The target is a nuclear transport factor 2 family protein from Microbacterium.

Target sequence: MDELTWQDLQEIQELKAQYFYWMDNKKWEALRRVFTDDARFEGFPFEMTGPDDWVDGLRSFFTGVVSQHRGTNPRFRQVADRKVRGIWSMTDHLTWEPDAKVYRGIEIPGMYGLYGYGYYEEEYVRTEAGWRIEFMRLTRVRIDPLVDLKVPTPAYDTPAPTLDWV

Starting nanobody, numbered sequentially along the chain: QVQLQESGGGLVQPGGSLRLSCAASGRISSYDVMSWFRQAPGKEREFVAVAVWDIGYTFYADSVQGRFTVSRDDAKNTVYLQMNSLKPEDTAVYYCAIERLTSPKDVYDYWGQGTQVTVSS

All structures and effects on binding described here are predicted by computation, and none has been measured.

## Mutant 1

Y31L and V33Q, both in CDR1, together lower the predicted affinity. In the starting design, the binder's Y31 lies against target P45 and R104, and its V33 meets target I106. Leucine removes a flat ring suited to proline and arginine, while glutamine brings a polar amide to a hydrophobic contact. Either could be responsible, but the mutant cannot be placed reliably on the target, so its contacts are unknown. The starting design remains the running best.

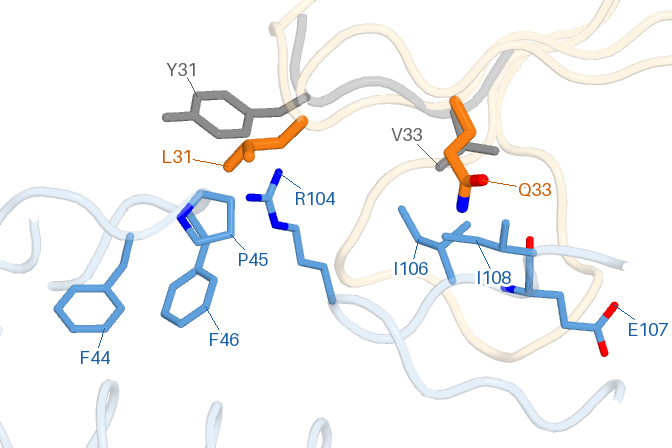
Y31L and V33Q overlaid on the earlier pose, with old side chains gray, new ones orange, and target residues, including P45, R104 and I106, blue. Each close-up shows one of several predicted models, with close polar atoms joined by dashes; a bond that most other predictions lack is treated as absent in the text.

## Mutant 2

With V52P, I55Y, Y57G and L101R, the nanobody is less likely to bind, by the model. Binder V52, I55 and Y57 normally cover a largely hydrophobic surface that includes target Y103, I108, M111 and I143, and Y57 hydrogen-bonds to the target backbone at P109 and M111. Glycine cannot replace that tyrosine side chain, and arginine at binder position 101 would bring positive charge near target R104. Both are plausible costs, although no dependable pose emerges to confirm them. None of the substitutions is kept.

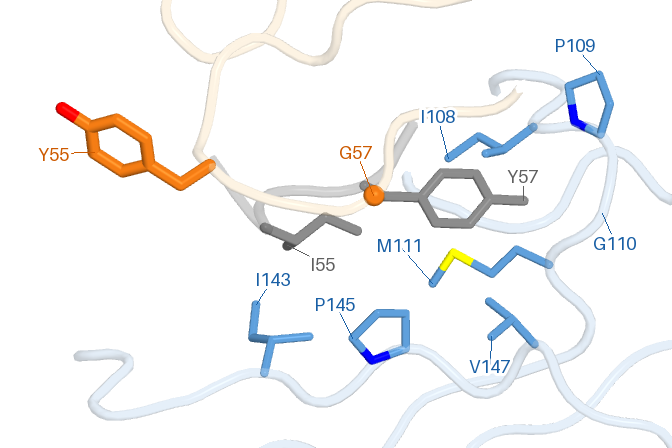
Y57G and I55Y overlaid on the earlier pose, near target I108, P109, M111 and I143.

## Mutant 3

L101S, in CDR3, is predicted to be harmful. The binder's leucine rests against target F46 and R104, whereas the serine mutant has no well-defined placement. Serine is probably too short to cover the phenylalanine ring. The running best retains leucine.

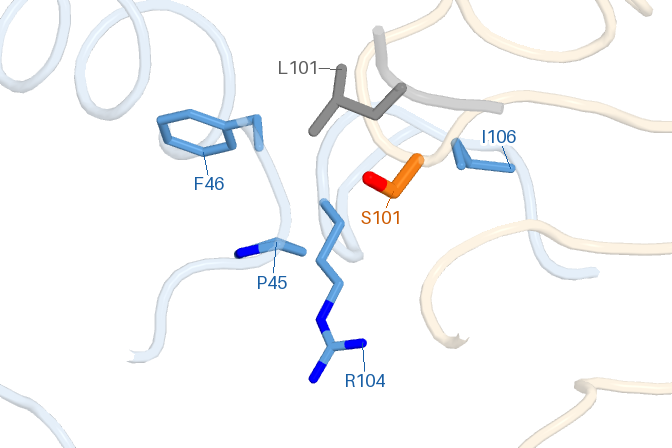
L101S overlaid on the earlier pose, beside target F46 and R104.

## Mutant 4

T102V makes the modelled interaction stronger. The binder's threonine has no persistent target contact, and valine only grazes target F46 and E47. Exchanging a hydroxyl for a methyl may suit the edge of that aromatic ring, or it may adjust the loop. A backbone hydrogen bond also appears between binder Y31 and target R104, so the benefit could be indirect. This mutant becomes the running best.

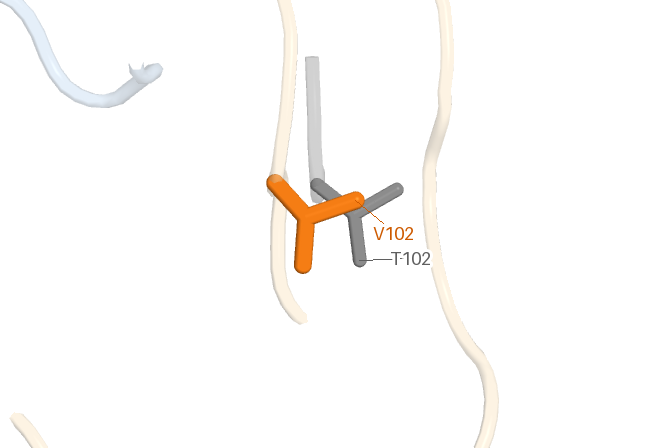
T102V, with no target residue near enough to be drawn.

## Mutant 5

Predicted affinity is far lower after Y57E, E99D, S103G and K105R. In the running best, binder Y57 contacts target I108, M111, P145 and V147 and hydrogen-bonds to the nearby backbone. Charged glutamate seems a poor match for these nonpolar neighbours. The other substitutions could disturb binder E99 against target I106, loosen CDR3, or alter the salt bridge from binder K105 to target D56. The mutant yields no trustworthy pose, the causes cannot be separated, and the set is dropped.

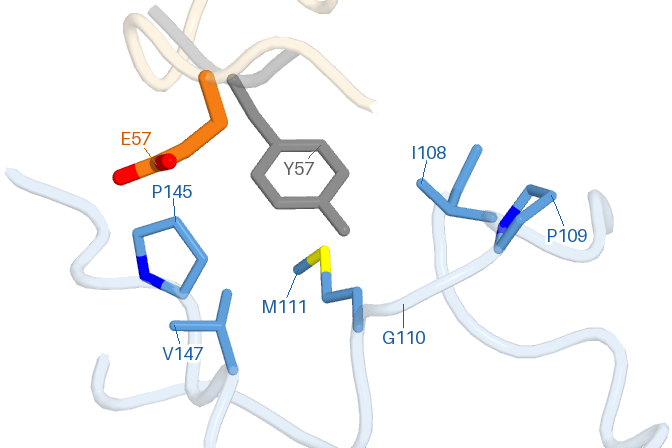
Y57E overlaid on the earlier pose, among target I108, M111, P145 and V147.

## Mutant 6

V33P with L101Q is predicted to be helpful, and the pair joins the running best. The nanobody shifts on the target. Binder P33 meets target R104 and I106, where valine met I106 and I108. Binder Q101 keeps the contact with target F46 but gives up leucine's contacts with P45, F61 and R104.

In the new pose, binder Y31 reaches target G43 and F44 and trades its backbone hydrogen bond with R104 for a bond to the G43 backbone. Binder F47 and V52 leave target P109 and I108, respectively. Proline may stiffen CDR1 in a useful shape, and glutamine, unlike serine, may be long enough to stand in for leucine. Neither can be credited alone.

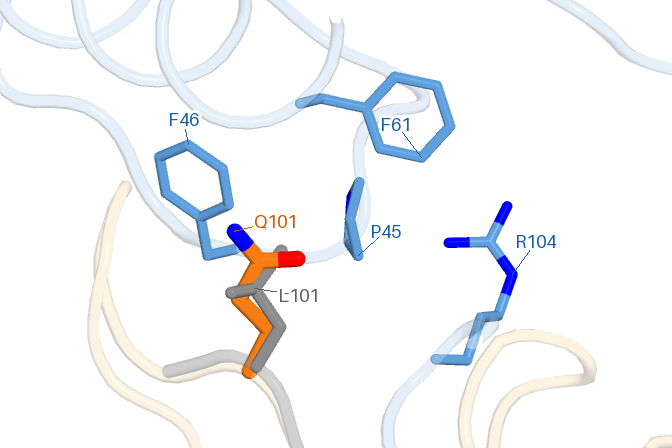
L101Q beside target P45, F46, F61 and R104.

## Mutant 7

Together, Y31F, P104A, D106E and V107I raise the predicted affinity. Binder F31 loses the hydrogen bond to target G43, yet its ring still lies against G43, F44, P45 and R104, which suggests that the hydroxyl is dispensable. Binder I107 reaches target R104, where the shorter valine had no lasting contact, perhaps using the hydrocarbon stem of the arginine. Binder A104 keeps target F46 and D56 but loses D53, and binder position 106 makes no regular contact before or after. All four substitutions are carried forward.

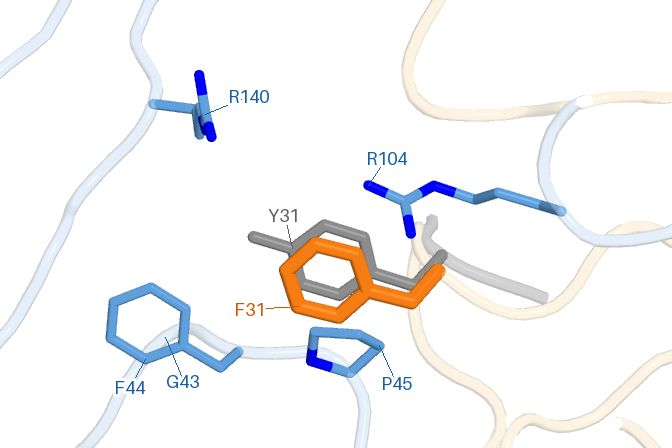
Y31F beside target G43, F44, P45 and R104.

## Mutant 8

The modelled interaction gets stronger with M34S and E99N, giving a new running best. Binder position 34 has no consistent target contact in either form, and binder N99 brushes target R104, G105 and I106 as lightly as glutamate did. The contacts do not explain the gain.

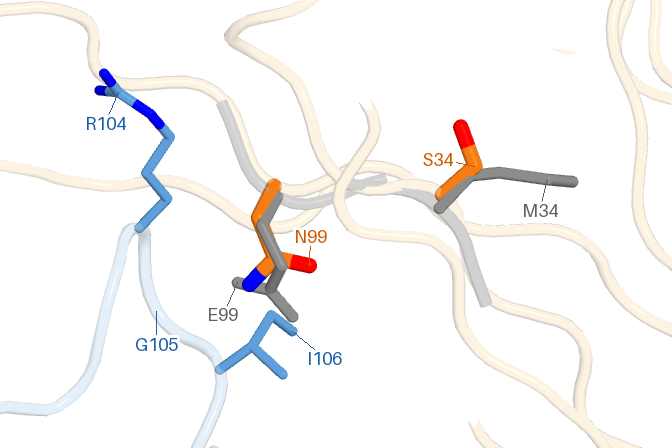
E99N and M34S, shown with target R104, G105 and I106.

## Mutant 9

D54R, I55V, Y57R and K105D make the nanobody far less likely to bind, by the model. Binder D54 forms a salt bridge with target R104 and a hydrogen bond with target Y103, so arginine here would replace attraction with likely repulsion. The mutant also shortens binder I55 in its hydrophobic patch and puts a charge where binder Y57 meets target I108. Binder K105, by now, only skims target S60. No reliable complex is obtained, so the reversal at position 54 is only a suspect. The running best stands.

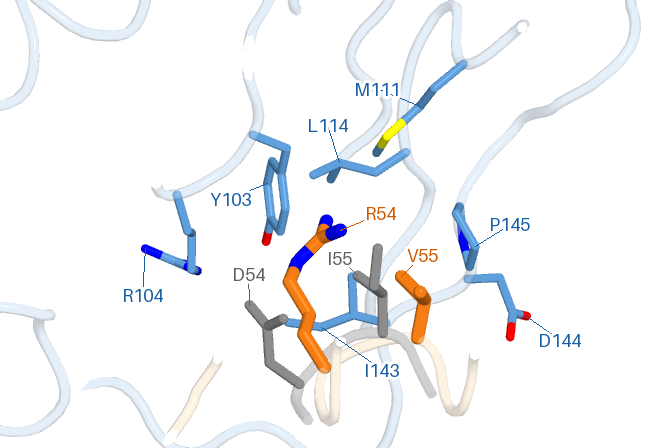
D54R and I55V overlaid on the earlier pose, near target Y103, R104, M111 and I143.

## Mutant 10

A104S and I107L leave predicted affinity about the same. Binder S104 keeps alanine's contact with target D56 and adds F46, which alanine no longer reaches in the running best. Binder L107 makes only glancing contact with target R104 and G105, where isoleucine sat against R104. These positions may tolerate modest changes, or the effects may cancel. Neither substitution is adopted.

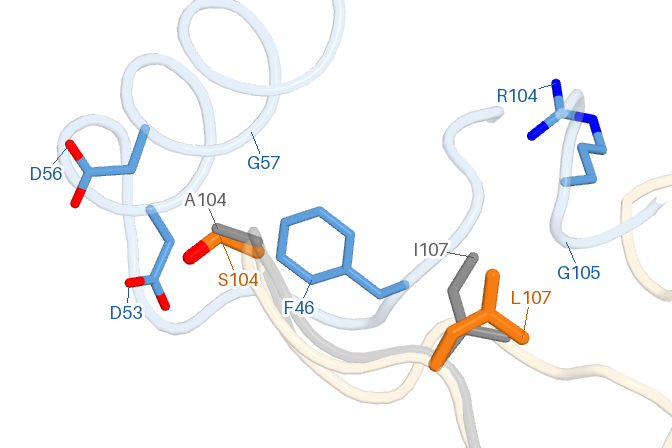
A104S and I107L near target F46, D56, R104 and G105.

## Mutant 11

D54G and Q101R weaken the modelled interaction greatly and are discarded. Glycine removes the carboxylate that pairs with target R104 and Y103. Arginine puts a long, charged side chain where binder Q101 lies against target P45 and F46. The mutant has no credible pose, and both positions have figured in earlier losses, so either or both could account for this one.

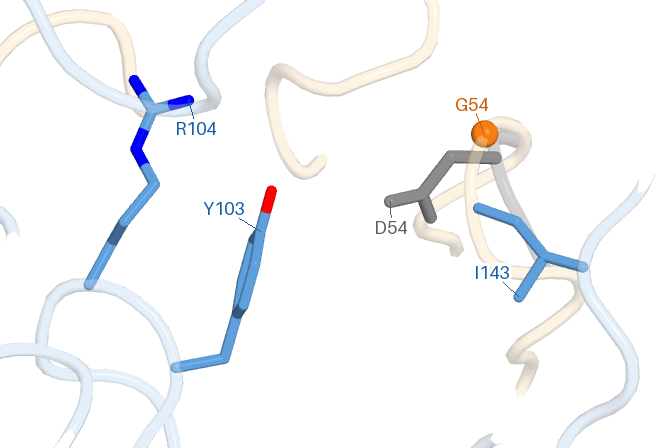
D54G beside target Y103, R104 and I143.

## Mutant 12

V52A combined with S103G is predicted to be harmful. Binder V52 sits against target Y103 and I106, and alanine reaches neither. Binder position 103 stays in faint contact with target F46. The lost hydrophobic contact is the more evident explanation, especially as binder D54 also fits less closely against target R104 and I143. New hydrogen bonds from binder N99 to the target backbone at R104 and G105 do not make up the difference, and the running best is unchanged.

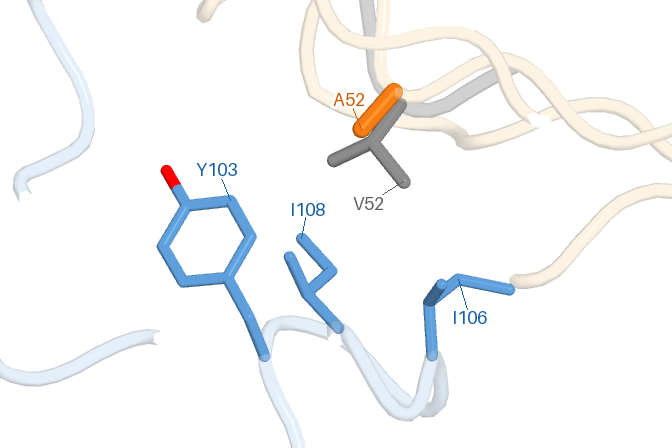
V52A beside target Y103, I106 and I108.

## Mutant 13

Predicted affinity falls with V52L and I55V. Binder L52 adds target I108 to valine's contacts, but binder V55 loses target Y103 and M111, keeping only I143 and P145. Binder Y57 and F59 gain contacts, while binder D54 again loosens against target R104 and I143. The pair effectively moves one carbon between nearby side chains, so the result suggests that the placement of hydrophobic bulk matters here. It is not kept.

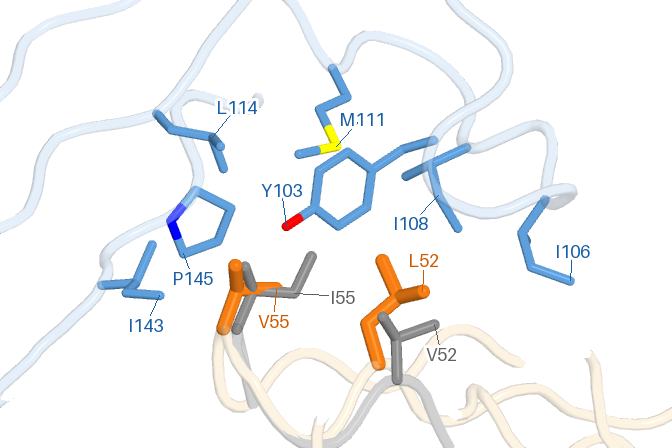
I55V and V52L among target Y103, I106, I108, M111, I143 and P145.

## Mutant 14

With D54V and I107E, the modelled interaction is far weaker. Valine can form neither the salt bridge to target R104 nor the hydrogen bond to target Y103, and it only grazes Y103 and I143. Binder E107 hardly engages target R104 despite its opposite charge, and binder F31 loses target G43, F44 and R104. Binder D32 picks up a salt bridge with that arginine without rescuing the mutant, which suggests that charge pairing needs the surrounding fit as well. Both substitutions are rejected.

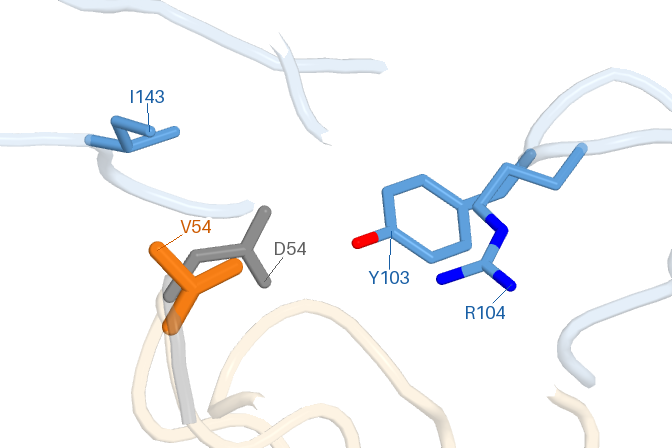
D54V beside target Y103, R104 and I143.

## Mutant 15

I55T and K105E make binding less likely, by the model. Threonine reaches the same target residues as isoleucine (Y103, M111, I143 and P145), but it brings a hydroxyl into mostly nonpolar surroundings, where shedding water may be costly. Binder E105 loses lysine's faint contact with target S60. Elsewhere, binder Y57 regains a hydrogen bond to the target P109 backbone, while binder D54 and I107 lose close packing with target R104. Either substitution may contribute, and neither is carried forward.

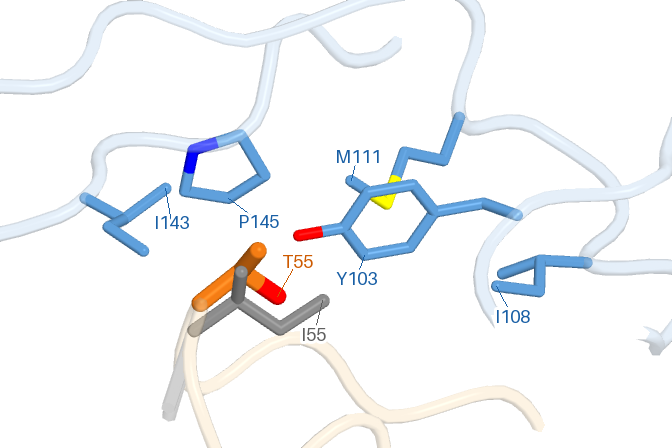
I55T among target Y103, M111, I143 and P145.

## Mutant 16

F31Y and A104P, which restore two starting residues, are predicted to be harmless but bring no clear gain. Binder Y31 keeps the ring contacts and recovers its hydrogen bond to the target G43 backbone. Binder P104 adds target F46 and D53 to the contact with D56. Extra contacts therefore need not raise predicted affinity. The result also hints that D106E or V107I supplied the gain in mutant 7, although the surrounding sequence has since changed. The running best stays as it is.

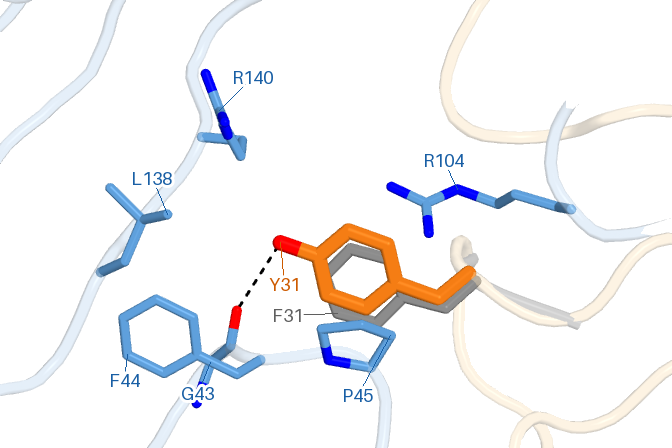
F31Y beside target G43, F44, P45 and R104.

## The resulting design

The best design overall is mutant 8, whose predicted affinity is far higher than that of the start and whose interface is modelled with confidence. It carries Y31F, V33P, M34S, E99N, L101Q, T102V, P104A, D106E and V107I.

Final sequence: QVQLQESGGGLVQPGGSLRLSCAASGRISSFDPSSWFRQAPGKEREFVAVAVWDIGYTFYADSVQGRFTVSRDDAKNTVYLQMNSLKPEDTAVYYCAINRQVSAKEIYDYWGQGTQVTVSS

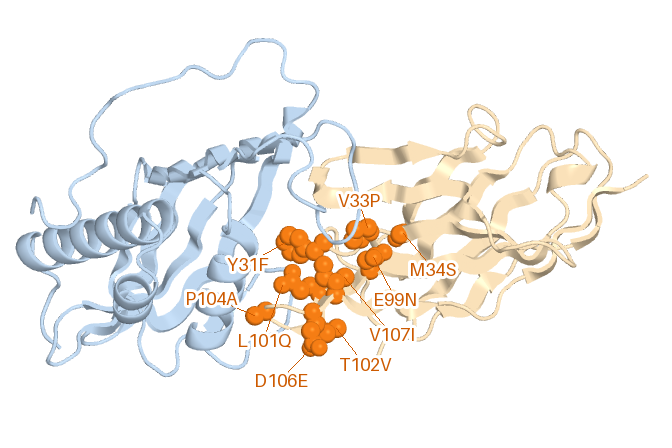
The whole final complex, with the target pale blue, the binder pale orange, and side chains that differ from the start as orange spheres.

The predictions favor a binder that surrounds target Y103, R104 and I106 and leaves CDR2 intact. Aspartate at binder position 54 has the strongest support: it pairs with target R104 and Y103, and every mutant replacing it fares far worse, though always with other substitutions present. Around it, the preferred binder residues are hydrophobic and closely fitted, with V50 and V52 against target I106, I55 in the patch around target M111 and I143, and Y57 against target I108.

In the other loops, the predictions favor an aromatic ring at binder position 31, either phenylalanine or tyrosine, against target G43 to P45 and R104. They also favor proline at 33 together with glutamine at 101, which reaches target P45 and F46, and valine at 102, the only gain traced to a single substitution. Binder position 104 accepts alanine, serine or proline, and 107 accepts isoleucine or leucine near target R104.

Serine at binder position 101 is predicted to be harmful on its own. On the less direct evidence of combined substitutions, the predictions also argue against losing the acid at 54, resizing the side chains at 52 and 55, making 55 polar, putting glycine or a charge at 57, and placing arginine at 101.